The starting design is an antibody Fv modelled against a nucleotide modification associated domain-containing protein, or one domain of it.

Target: MESIDRDRLLRLHTEMTKEARSLMEAKNHDYSGGKDASDPFLNFTRVEKLGITDTKTGFLVRMTDKISRLITFCRNGTFKTKDEALKDTILDLINYSVLLYAYSQTEKDDYKE

Starting design: VH: EVQLVESGGGLVQPGGSLRLSCAASGFTVRNNIIHWVRQAPGKGLEWVGLINQKKGITIYDPKFQDRATISADNSKNTAYLQMNSLRAEDTAVYYCARSLQLVFDYWGQGTLVTVSS VL: DIQMTQSPSSLSASVGDRVTITCRASRDIVGALNWYQQKPGKAPKVLIYYILILQEGVPSRFSGSGSGTDYTLTISSLQPEDFATYYCLQTYGLPYTFGQGTKVEIK

Predicted starting complex, target first:
């Protein structure tokens, strides 16, 4: 069983964060939705805007979906799908983590009311 | 200590109307999302609608849209479901429930509405 | 409307059995799937929310999994207090819709 060395790990970190940034830019617009009817998250953002759910918890729901996918991959004993499917899931988790943090900063500003 | 208590059920003739109450304690109706869910005898659960009183928002399943009204009275900490033009298929136990992020974490005991000629 | 189909509609099982209930959505619900337990004469109570998160106080023998259109509730070792009807609920698209229910009965 091979371990990953430190230099390889740091390069992967750089590569993954760079790809995550590019993915966020490509999906563009605000992640609050509402501009593209084909966006599968539009239904979540609509009810967030109506105050039925909140936006930062909406990102937690999206992250839970990705975690469920990772659990399924791990339970199969091997990853039979391509590394790209795993990588896409991880990239989305990185970006949802950033979005959760960003909206928590916005909520602090609104909380003064 | 969160509690919801429905009331106002009973026997109603077809074509009649009924207003159900959902009295809340341990939280305020104004700051929470209240749903109505019904269950016909021996059948499954059916979502009727919701109210966000703070934002002035009500949302209904379209099949109830023209004959159901969900409202709230903040002074009584109570939500209401008004149903009009009742039919036999509206016979059900009606529940109110609070949701947190659309998770129905607290439910009332339900109130039975029987629509019978 | 998003249709939720549970399978099976009912089952008989013995204490200690592993029980699996599935819920299929008519389209991708993006993980907005909750599970409720209802005992006769009682209001439902939430067991699991957003696929896999256990409600406080729910025993660890309950677990959830799935993605897309296919979701599963598992009871790893059935206990006497688990004989009930189980419902999935999708909260992805309005109107919100329950599955038809799965009744778990003692064998």
């Amino acid at each position: 069983m091979e371990s990953i060395d430190r230099d390889r790990l740091l390069r992967l970190h750089t590569e993954m964060t760079k790809e995550a940034r590019s993915l966020m830019e490509a999906k563009n617009h605000d992640y609050s939705g509402g501009k593209d009817a084909s966006d599968p998250f539009l239904n979540f953002t609509r009810v967030e805007k109506l105050g039925i759910t909140d936006t930062k918890t909406g990102f937690l729901v999206r992250m839970t979906d990705k975690i469920s996918r990772l659990i399924t991959f791990c339970r199969n004993g091997t990853f039979k799908t391509k590394d790209e499917a795993l990588k896409d899931t991880i990239l989305d988790l990185i970006n949802y983590s950033v979005l959760l943090y960003a909206y928590s900063q916005t909520e602090k500003d609104d909380y003064k009311e | 200590e969160v509690q919801l208590v429905e009331s106002g059920g009973g026997l109603v003739q077809p074509g009649g109307s009924l207003r159900l109450s959902c009295a809340a304690s341990g939280f305020t109706v104004r700051n929470n999302i209240i749903h109505w869910v019904r269950q016909a005898p021996g059948k499954g659960l059916e979502w009727v609608g919701l109210i966000n009183q703070k934002k002035g928002i009500t949302i209904y399943d379209p099949k109830f849209q023209d004959r159901a009204t969900i409202s709230a009275d903040n002074s009584k900490n109570t939500a209401y479901l008004q149903m009009n033009s009742l039919r036999a298929e509206d016979t059900a136990v009606y529940y109110c429930a609070r949701s947190l992020q659309l998770v129905f974490d607290y439910w009332g005991q339900g109130t039975l509405v029987t629509v019978s000629s | 409307d998003i249709q939720m189909t549970q399978s099976p509609s009912s089952l008989s099982a013995s204490v200690g059995d592993r029980v699996t209930i599935t819920c299929r959505a008519s389209r991708d619900i993006v993980g907005a799937l909750n599970w409720y337990q209802q005992k006769p004469g009682k209001a439902p109570k939430v067991l699991i929310y957003y696929i896999l998160i256990l409600q406080e106080g729910v025993p660890s023998r309950f677990s959830g999994s799935g993605s897309g259109t296919d979701y599963t509730l598992t009871i790893s070792s059935l206990q006497p207090e688990d004989f009930a009807t189980y419902y999935c609920l999708q909260t992805y698209g309005l109107p919100y819709t329950f599955g038809q229910g799965t009744k778990v009965e003692i064998k």

Numbering runs sequentially along each chain. The heavy-chain loops gather around target Leu50 to Thr57, while the light chain covers target Pro40 to Phe44 and a helix from Val61 to Arg69. Nothing here is measured: every structure and outcome comes from a structure prediction model.

## Step 1: heavy-chain 33

Heavy-chain Ile33 packs against target Ile52. What does leucine in its place do?

Prediction: The mutation is computed to be unfavorable, and no reliable pose emerges. Both residues are hydrophobic, so shape probably matters here.

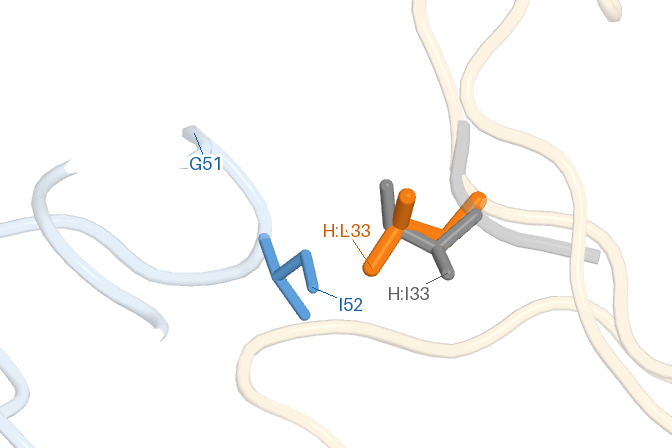
Leucine in place of heavy-chain Ile33 near target Gly51 and Ile52, with the old side chain gray, the new orange and the target blue. Only one of the repeated predictions is pictured each time, with dashes for its possible hydrogen bonds; only those that persist from model to model count as bonds in the text.

## Step 2: both chains

Tyrosine replaces heavy-chain Asn52, which hydrogen-bonds to the backbone of target Leu50 and Gly51, and serine replaces heavy-chain Gln101, which contacts target Thr53, Asp54 and Thr57. Tyrosine also replaces light-chain Val30 (against target Phe41 and Phe44), and alanine light-chain Leu52 (against target Thr64 and Ser68). What follows?

Prediction: The set is predicted to impair binding greatly. The placement becomes uncertain, perhaps because several contacts are disturbed together.

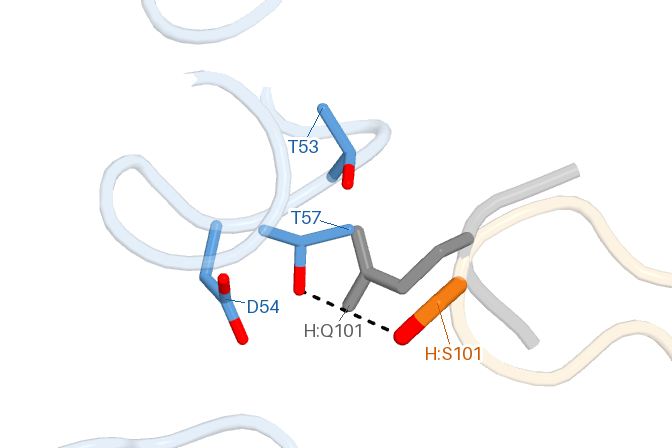
Serine in place of heavy-chain Gln101, with target Thr53, Asp54 and Thr57.

## Step 3: heavy-chain 103

Heavy-chain Val103 has no consistent target contact. Does isoleucine in its place matter?

Prediction: It is computed to be favorable and enters the baseline, the best design so far. Ile103 makes no lasting contact either, and light-chain Ala32 leaves target Phe44, so the contacts do not explain the gain.

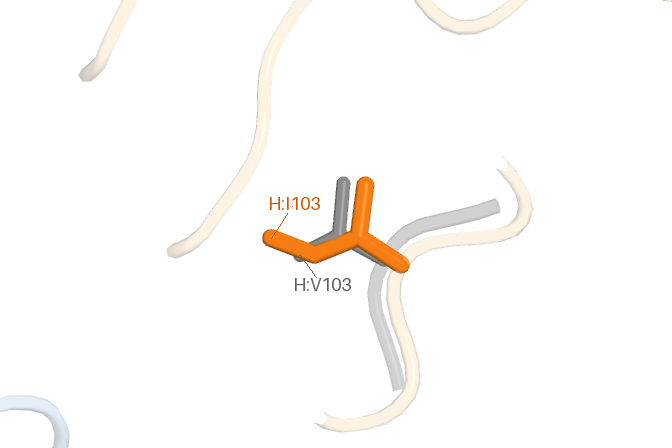
Isoleucine in place of heavy-chain Val103, with no target residue close enough to draw.

## Step 4: four loops

Valine replaces heavy-chain Ile57 (against target Leu50), and arginine heavy-chain Leu102 (against target Ile52 and Thr53). Isoleucine replaces light-chain Arg27 (no regular contact), and aspartate light-chain Gly31 (grazing target Val61 and Asp65). How does this fare?

Prediction: It is computed to be strongly unfavorable, with no dependable pose. Charge beside target Ile52, or repulsion from target Asp65, could contribute.

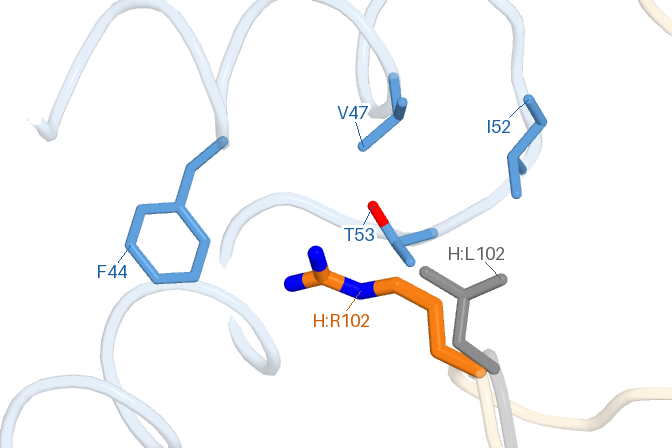
Arginine in place of heavy-chain Leu102, superimposed near target Phe44, Val47, Ile52 and Thr53.

## Step 5: hydrophobic substitutions

On the heavy chain, tyrosine replaces Leu50 (against target Ile52), leucine Lys55 (brushing target Lys49 to Gly51), and isoleucine Leu102 (against target Ile52 and Thr53). Leucine replaces light-chain Gly31, near target Val61 and Asp65. What is the effect?

Prediction: Together they are predicted to impair binding severely, and the model cannot place the antibody with confidence. Crowding is possible, but no single cause is isolated.

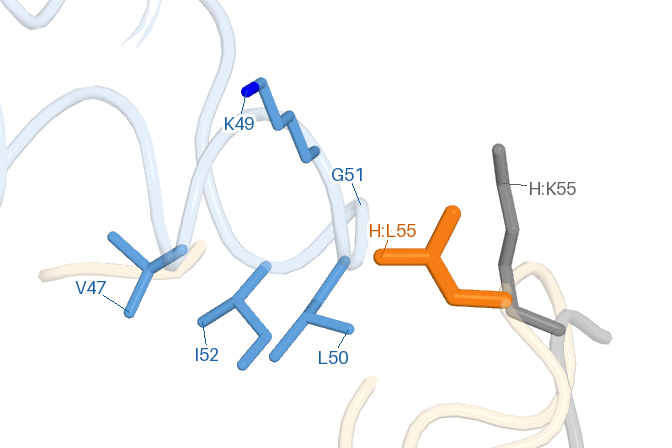
Leucine in place of heavy-chain Lys55, superimposed near target Val47 and Lys49 to Ile52.

## Step 6: light-chain 94

Light-chain Leu94 just reaches target Val47. What about arginine in its place?

Prediction: This mutation alone is computed to be highly unfavorable, leaving no trustworthy pose. A long, charged side chain probably suits this hydrophobic patch poorly.

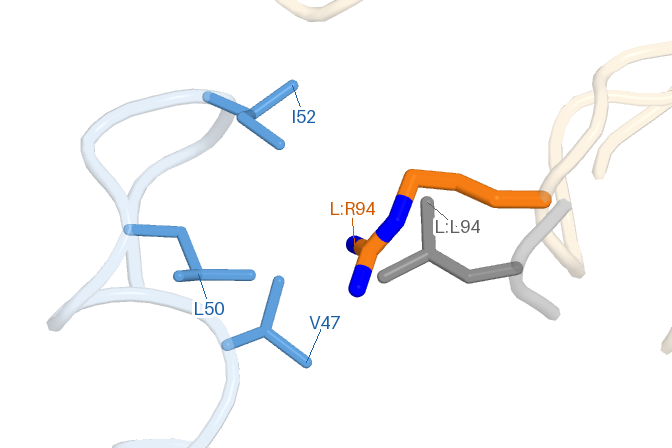
Arginine in place of light-chain Leu94, with target Val47, Leu50 and Ile52.

## Step 7: light-chain 30

Light-chain Val30 rests on target Phe44. How does glutamate in its place fare?

Prediction: It is predicted to impair binding. Glu30 forms a salt bridge with target Arg62, but light-chain Tyr92 loses target Asn43 and Phe44, and heavy-chain Asn52 loses its bond to target Leu50. Those losses may outweigh the bridge.

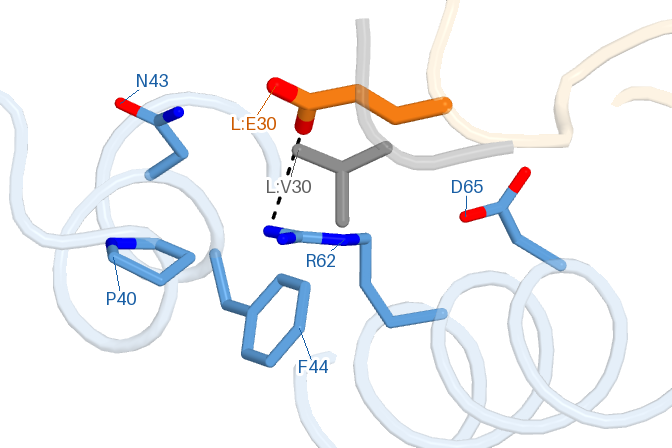
Glutamate in place of light-chain Val30, with target Pro40, Asn43, Phe44, Arg62 and Asp65.

## Step 8: three charges and a valine

Arginine replaces heavy-chain Gln101, which contacts target Thr53, Asp54 and Thr57. On the light chain, glutamate replaces Val30 (against target Phe44), valine Thr91 (no stable contact), and aspartate Gly93 (skimming target Asn43). What happens?

Prediction: The combination is predicted to improve binding, and all four join the baseline. The pose shifts, and heavy-chain Arg101, light-chain Glu30 and light-chain Asp93 form salt bridges with target Asp109, Arg62 and Arg46, respectively. Light-chain Val91 grazes target Val47. Matching charges may support the shifted pose, though no mutation can take sole credit.

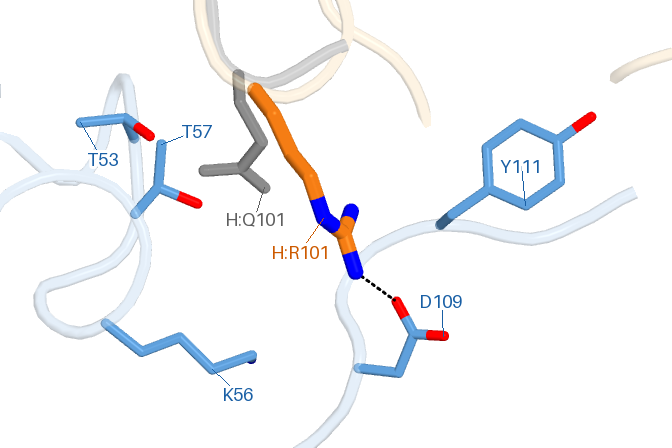
Arginine in place of heavy-chain Gln101, superimposed near target Thr53, Lys56, Thr57, Asp109 and Tyr111.

## Step 9: light-chain 92

Light-chain Tyr92 now lies against target Thr45. What does glutamate in its place bring?

Prediction: The result is computed to be unfavorable. Glu92 only brushes target Thr45 and Val47, suggesting that the ring supplies useful packing.

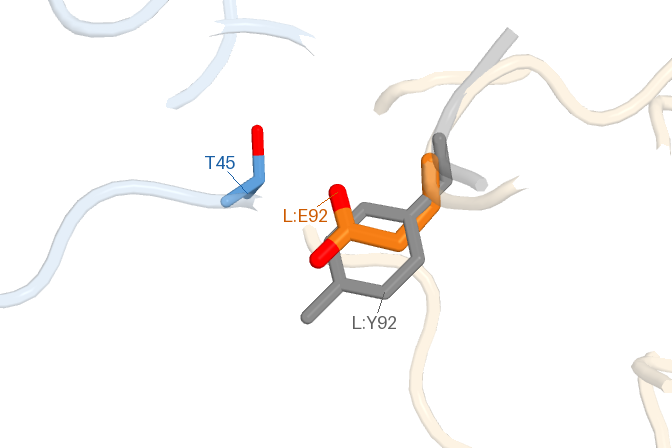
Glutamate in place of light-chain Tyr92, with target Thr45.

## Step 10: light-chain 53

Light-chain Ile53 makes faint contact with target Thr64. Does threonine in its place change anything?

Prediction: It is predicted to impair binding sharply. Thr53 holds no contact, and light-chain Tyr50 loses target Leu60 and Thr64, while heavy-chain contacts rearrange. The isoleucine may support neighboring packing.

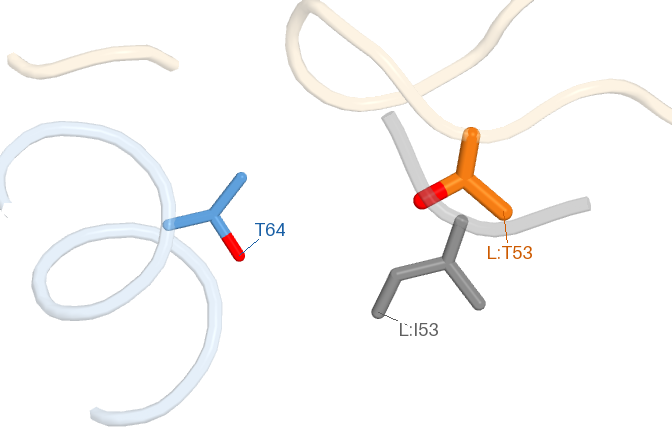
Threonine in place of light-chain Ile53, with target Thr64.

## Step 11: heavy-chain 31 and 101

Leucine replaces heavy-chain Asn31 (grazing target Asp110), and lysine heavy-chain Arg101 (paired with target Asp109). What results?

Prediction: The pair is computed to be about neutral, so the baseline stands. Heavy-chain Lys101 pairs with target Asp54, and heavy-chain Leu31 skims target Glu113. One salt bridge seemingly substitutes for another.

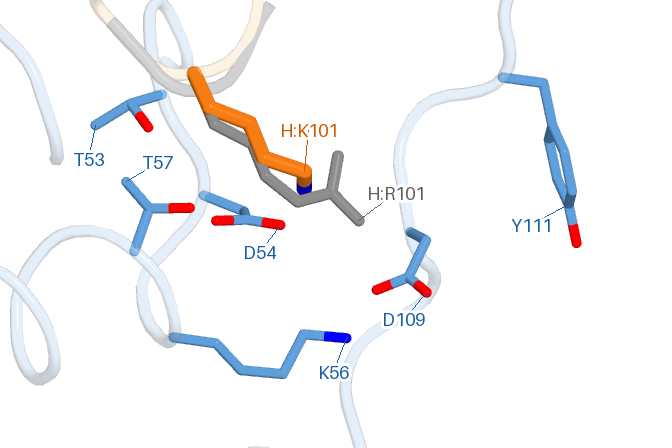
Lysine in place of heavy-chain Arg101, with target Thr53, Asp54, Lys56, Thr57, Asp109 and Tyr111.

## Step 12: one mutation per chain

Valine replaces heavy-chain Leu50 (against target Ile52), and tryptophan light-chain Tyr96 (against target Val47). How do they fare?

Prediction: They are computed to be favorable, and the baseline takes both. Valine keeps its contact, while tryptophan spans target Val47 and Ile52. Heavy-chain Asn52 and Ile59 also engage target Leu50. The smaller residue may make room for the larger ring, but neither is tested alone.

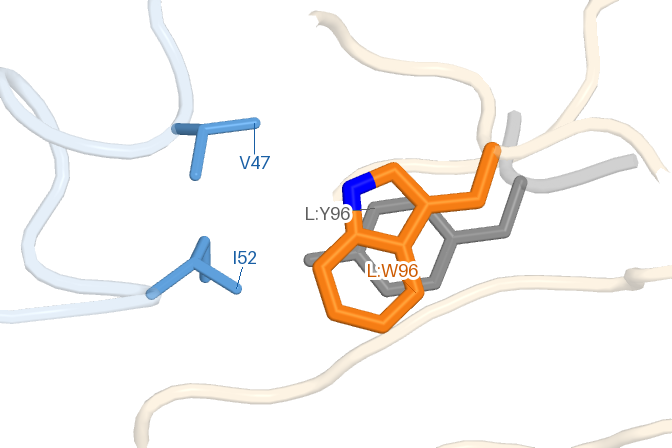
Tryptophan in place of light-chain Tyr96, with target Val47 and Ile52.

## Step 13: light-chain 30 and 51

Lysine replaces light-chain Glu30 (paired with target Arg62), and serine light-chain Ile51 (against target Asp65 and Ser68). What is expected?

Prediction: Predicted binding is essentially unchanged, and neither is kept. The salt bridge and isoleucine packing disappear, but light-chain Leu52 and Ile53 gain target Ile71 and Thr64, possibly compensating.

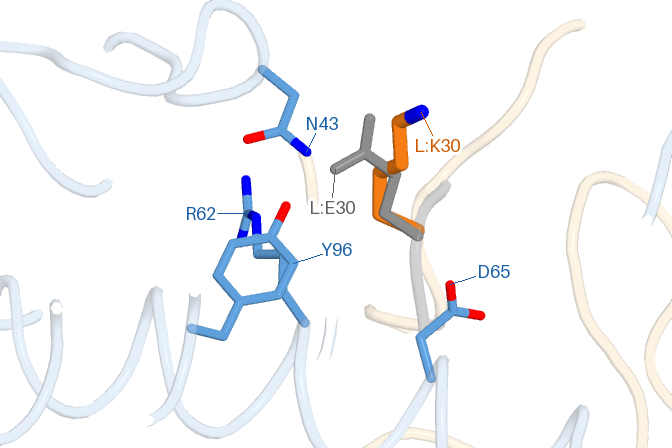
Lysine in place of light-chain Glu30, with target Asn43, Arg62, Asp65 and Tyr96.

## Step 14: two neighboring pairs

Tyrosines replace heavy-chain Arg101 and Leu102, which respectively graze and pack against target Thr53 and Thr57. Valine replaces light-chain Ile51 (against target Asp65 and Ser68), and methionine light-chain Leu52 (against target Thr64 and Ser68). What follows?

Prediction: The set is computed to be very unfavorable, with no credible pose. Two adjacent rings may be too bulky, though any of the four could contribute.

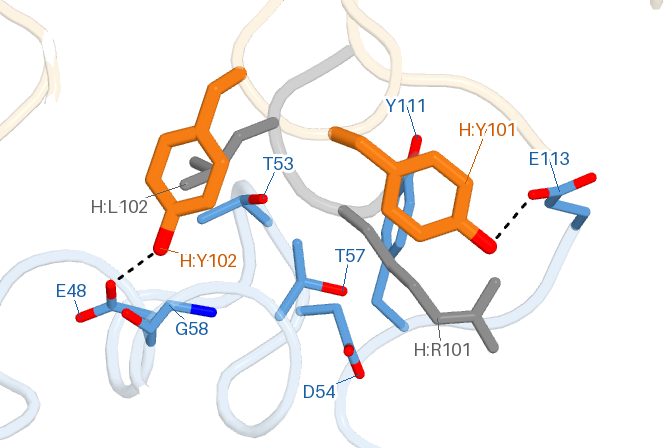
Tyrosines in place of heavy-chain Arg101 and Leu102, with target residues including Thr53, Asp54, Thr57 and Tyr111.

## Step 15: branched side chains

On the heavy chain, isoleucine replaces His35 (brushing target Ile52), threonine Ile57 (against target Leu50), and valine Arg98 (no persistent contact). Valine also replaces light-chain Trp96 (against target Val47 and Ile52). What is the effect?

Prediction: These are predicted to impair binding greatly, and the pose is unresolved. Reduced hydrophobic coverage is one plausible cause.

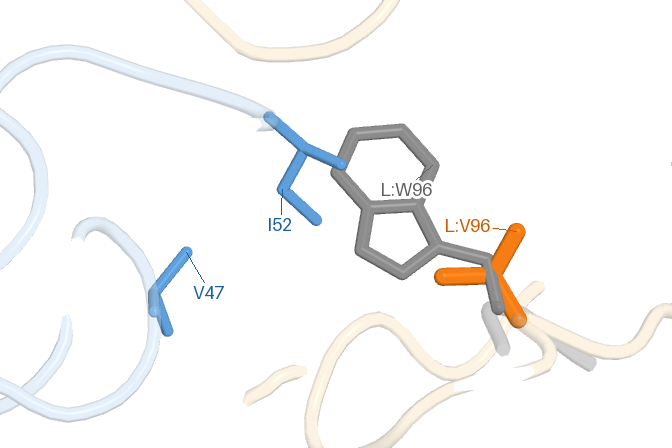
Valine in place of light-chain Trp96, with target Val47 and Ile52.

## Step 16: heavy-chain 32 and light-chain 93

Isoleucine replaces heavy-chain Asn32 (grazing target Glu113), and serine light-chain Asp93 (now against target Thr45). How does this compare?

Prediction: The pair is computed to be unfavorable. Serine keeps its contact and isoleucine holds none. Despite new packing elsewhere, heavy-chain Asn52 and Ile57 lose target Leu50, and light-chain Tyr92 loses its hydrogen bond to target Thr45, which may explain the decline.

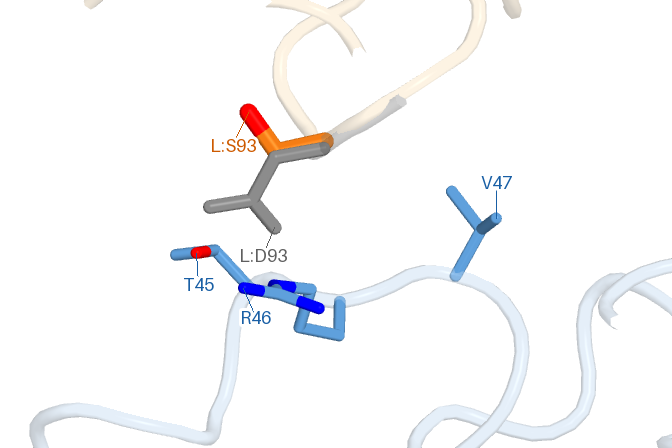
Serine in place of light-chain Asp93, with target Thr45, Arg46 and Val47.

## What the predictions favor

The best design comes from step 12 and is predicted to bind far better than the start, with moderate confidence in its interface. It carries heavy-chain Val50, Arg101 and Ile103, and light-chain Glu30, Val91, Asp93 and Trp96.

Final design: VH: EVQLVESGGGLVQPGGSLRLSCAASGFTVRNNIIHWVRQAPGKGLEWVGVINQKKGITIYDPKFQDRATISADNSKNTAYLQMNSLRAEDTAVYYCARSLRLIFDYWGQGTLVTVSS VL: DIQMTQSPSSLSASVGDRVTITCRASRDIEGALNWYQQKPGKAPKVLIYYILILQEGVPSRFSGSGSGTDYTLTISSLQPEDFATYYCLQVYDLPWTFGQGTKVEIK

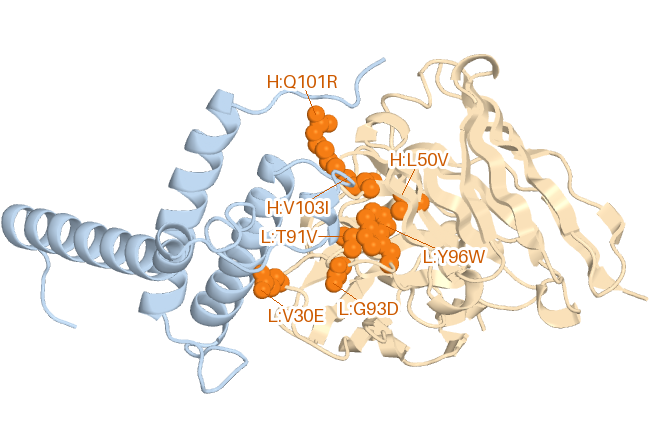
The final complex, with the target pale blue, the binder pale orange and mutated side chains as orange spheres.

The predictions favor well-fitted hydrophobic side chains around target Val47, Leu50 and Ile52: heavy-chain Ile33, Val50, Ile57 and Ile59, and light-chain Leu94 and Trp96. Heavy-chain Asn52 adds hydrogen bonds to the target backbone, heavy-chain Leu102 covers target Thr53 and Thr57, and light-chain Tyr92 covers target Thr45. Light-chain Tyr50, Ile51 and Leu52 pack along the target helix from Leu60 to Ser68.

Light-chain Asp28 and Glu30 pair with target Arg69 and Arg62, although a salt bridge alone does not ensure a computed gain. The clearest mutations to avoid are arginine at light-chain 94 and threonine at light-chain 53, followed by glutamate at light-chain 92 and leucine at heavy-chain 33.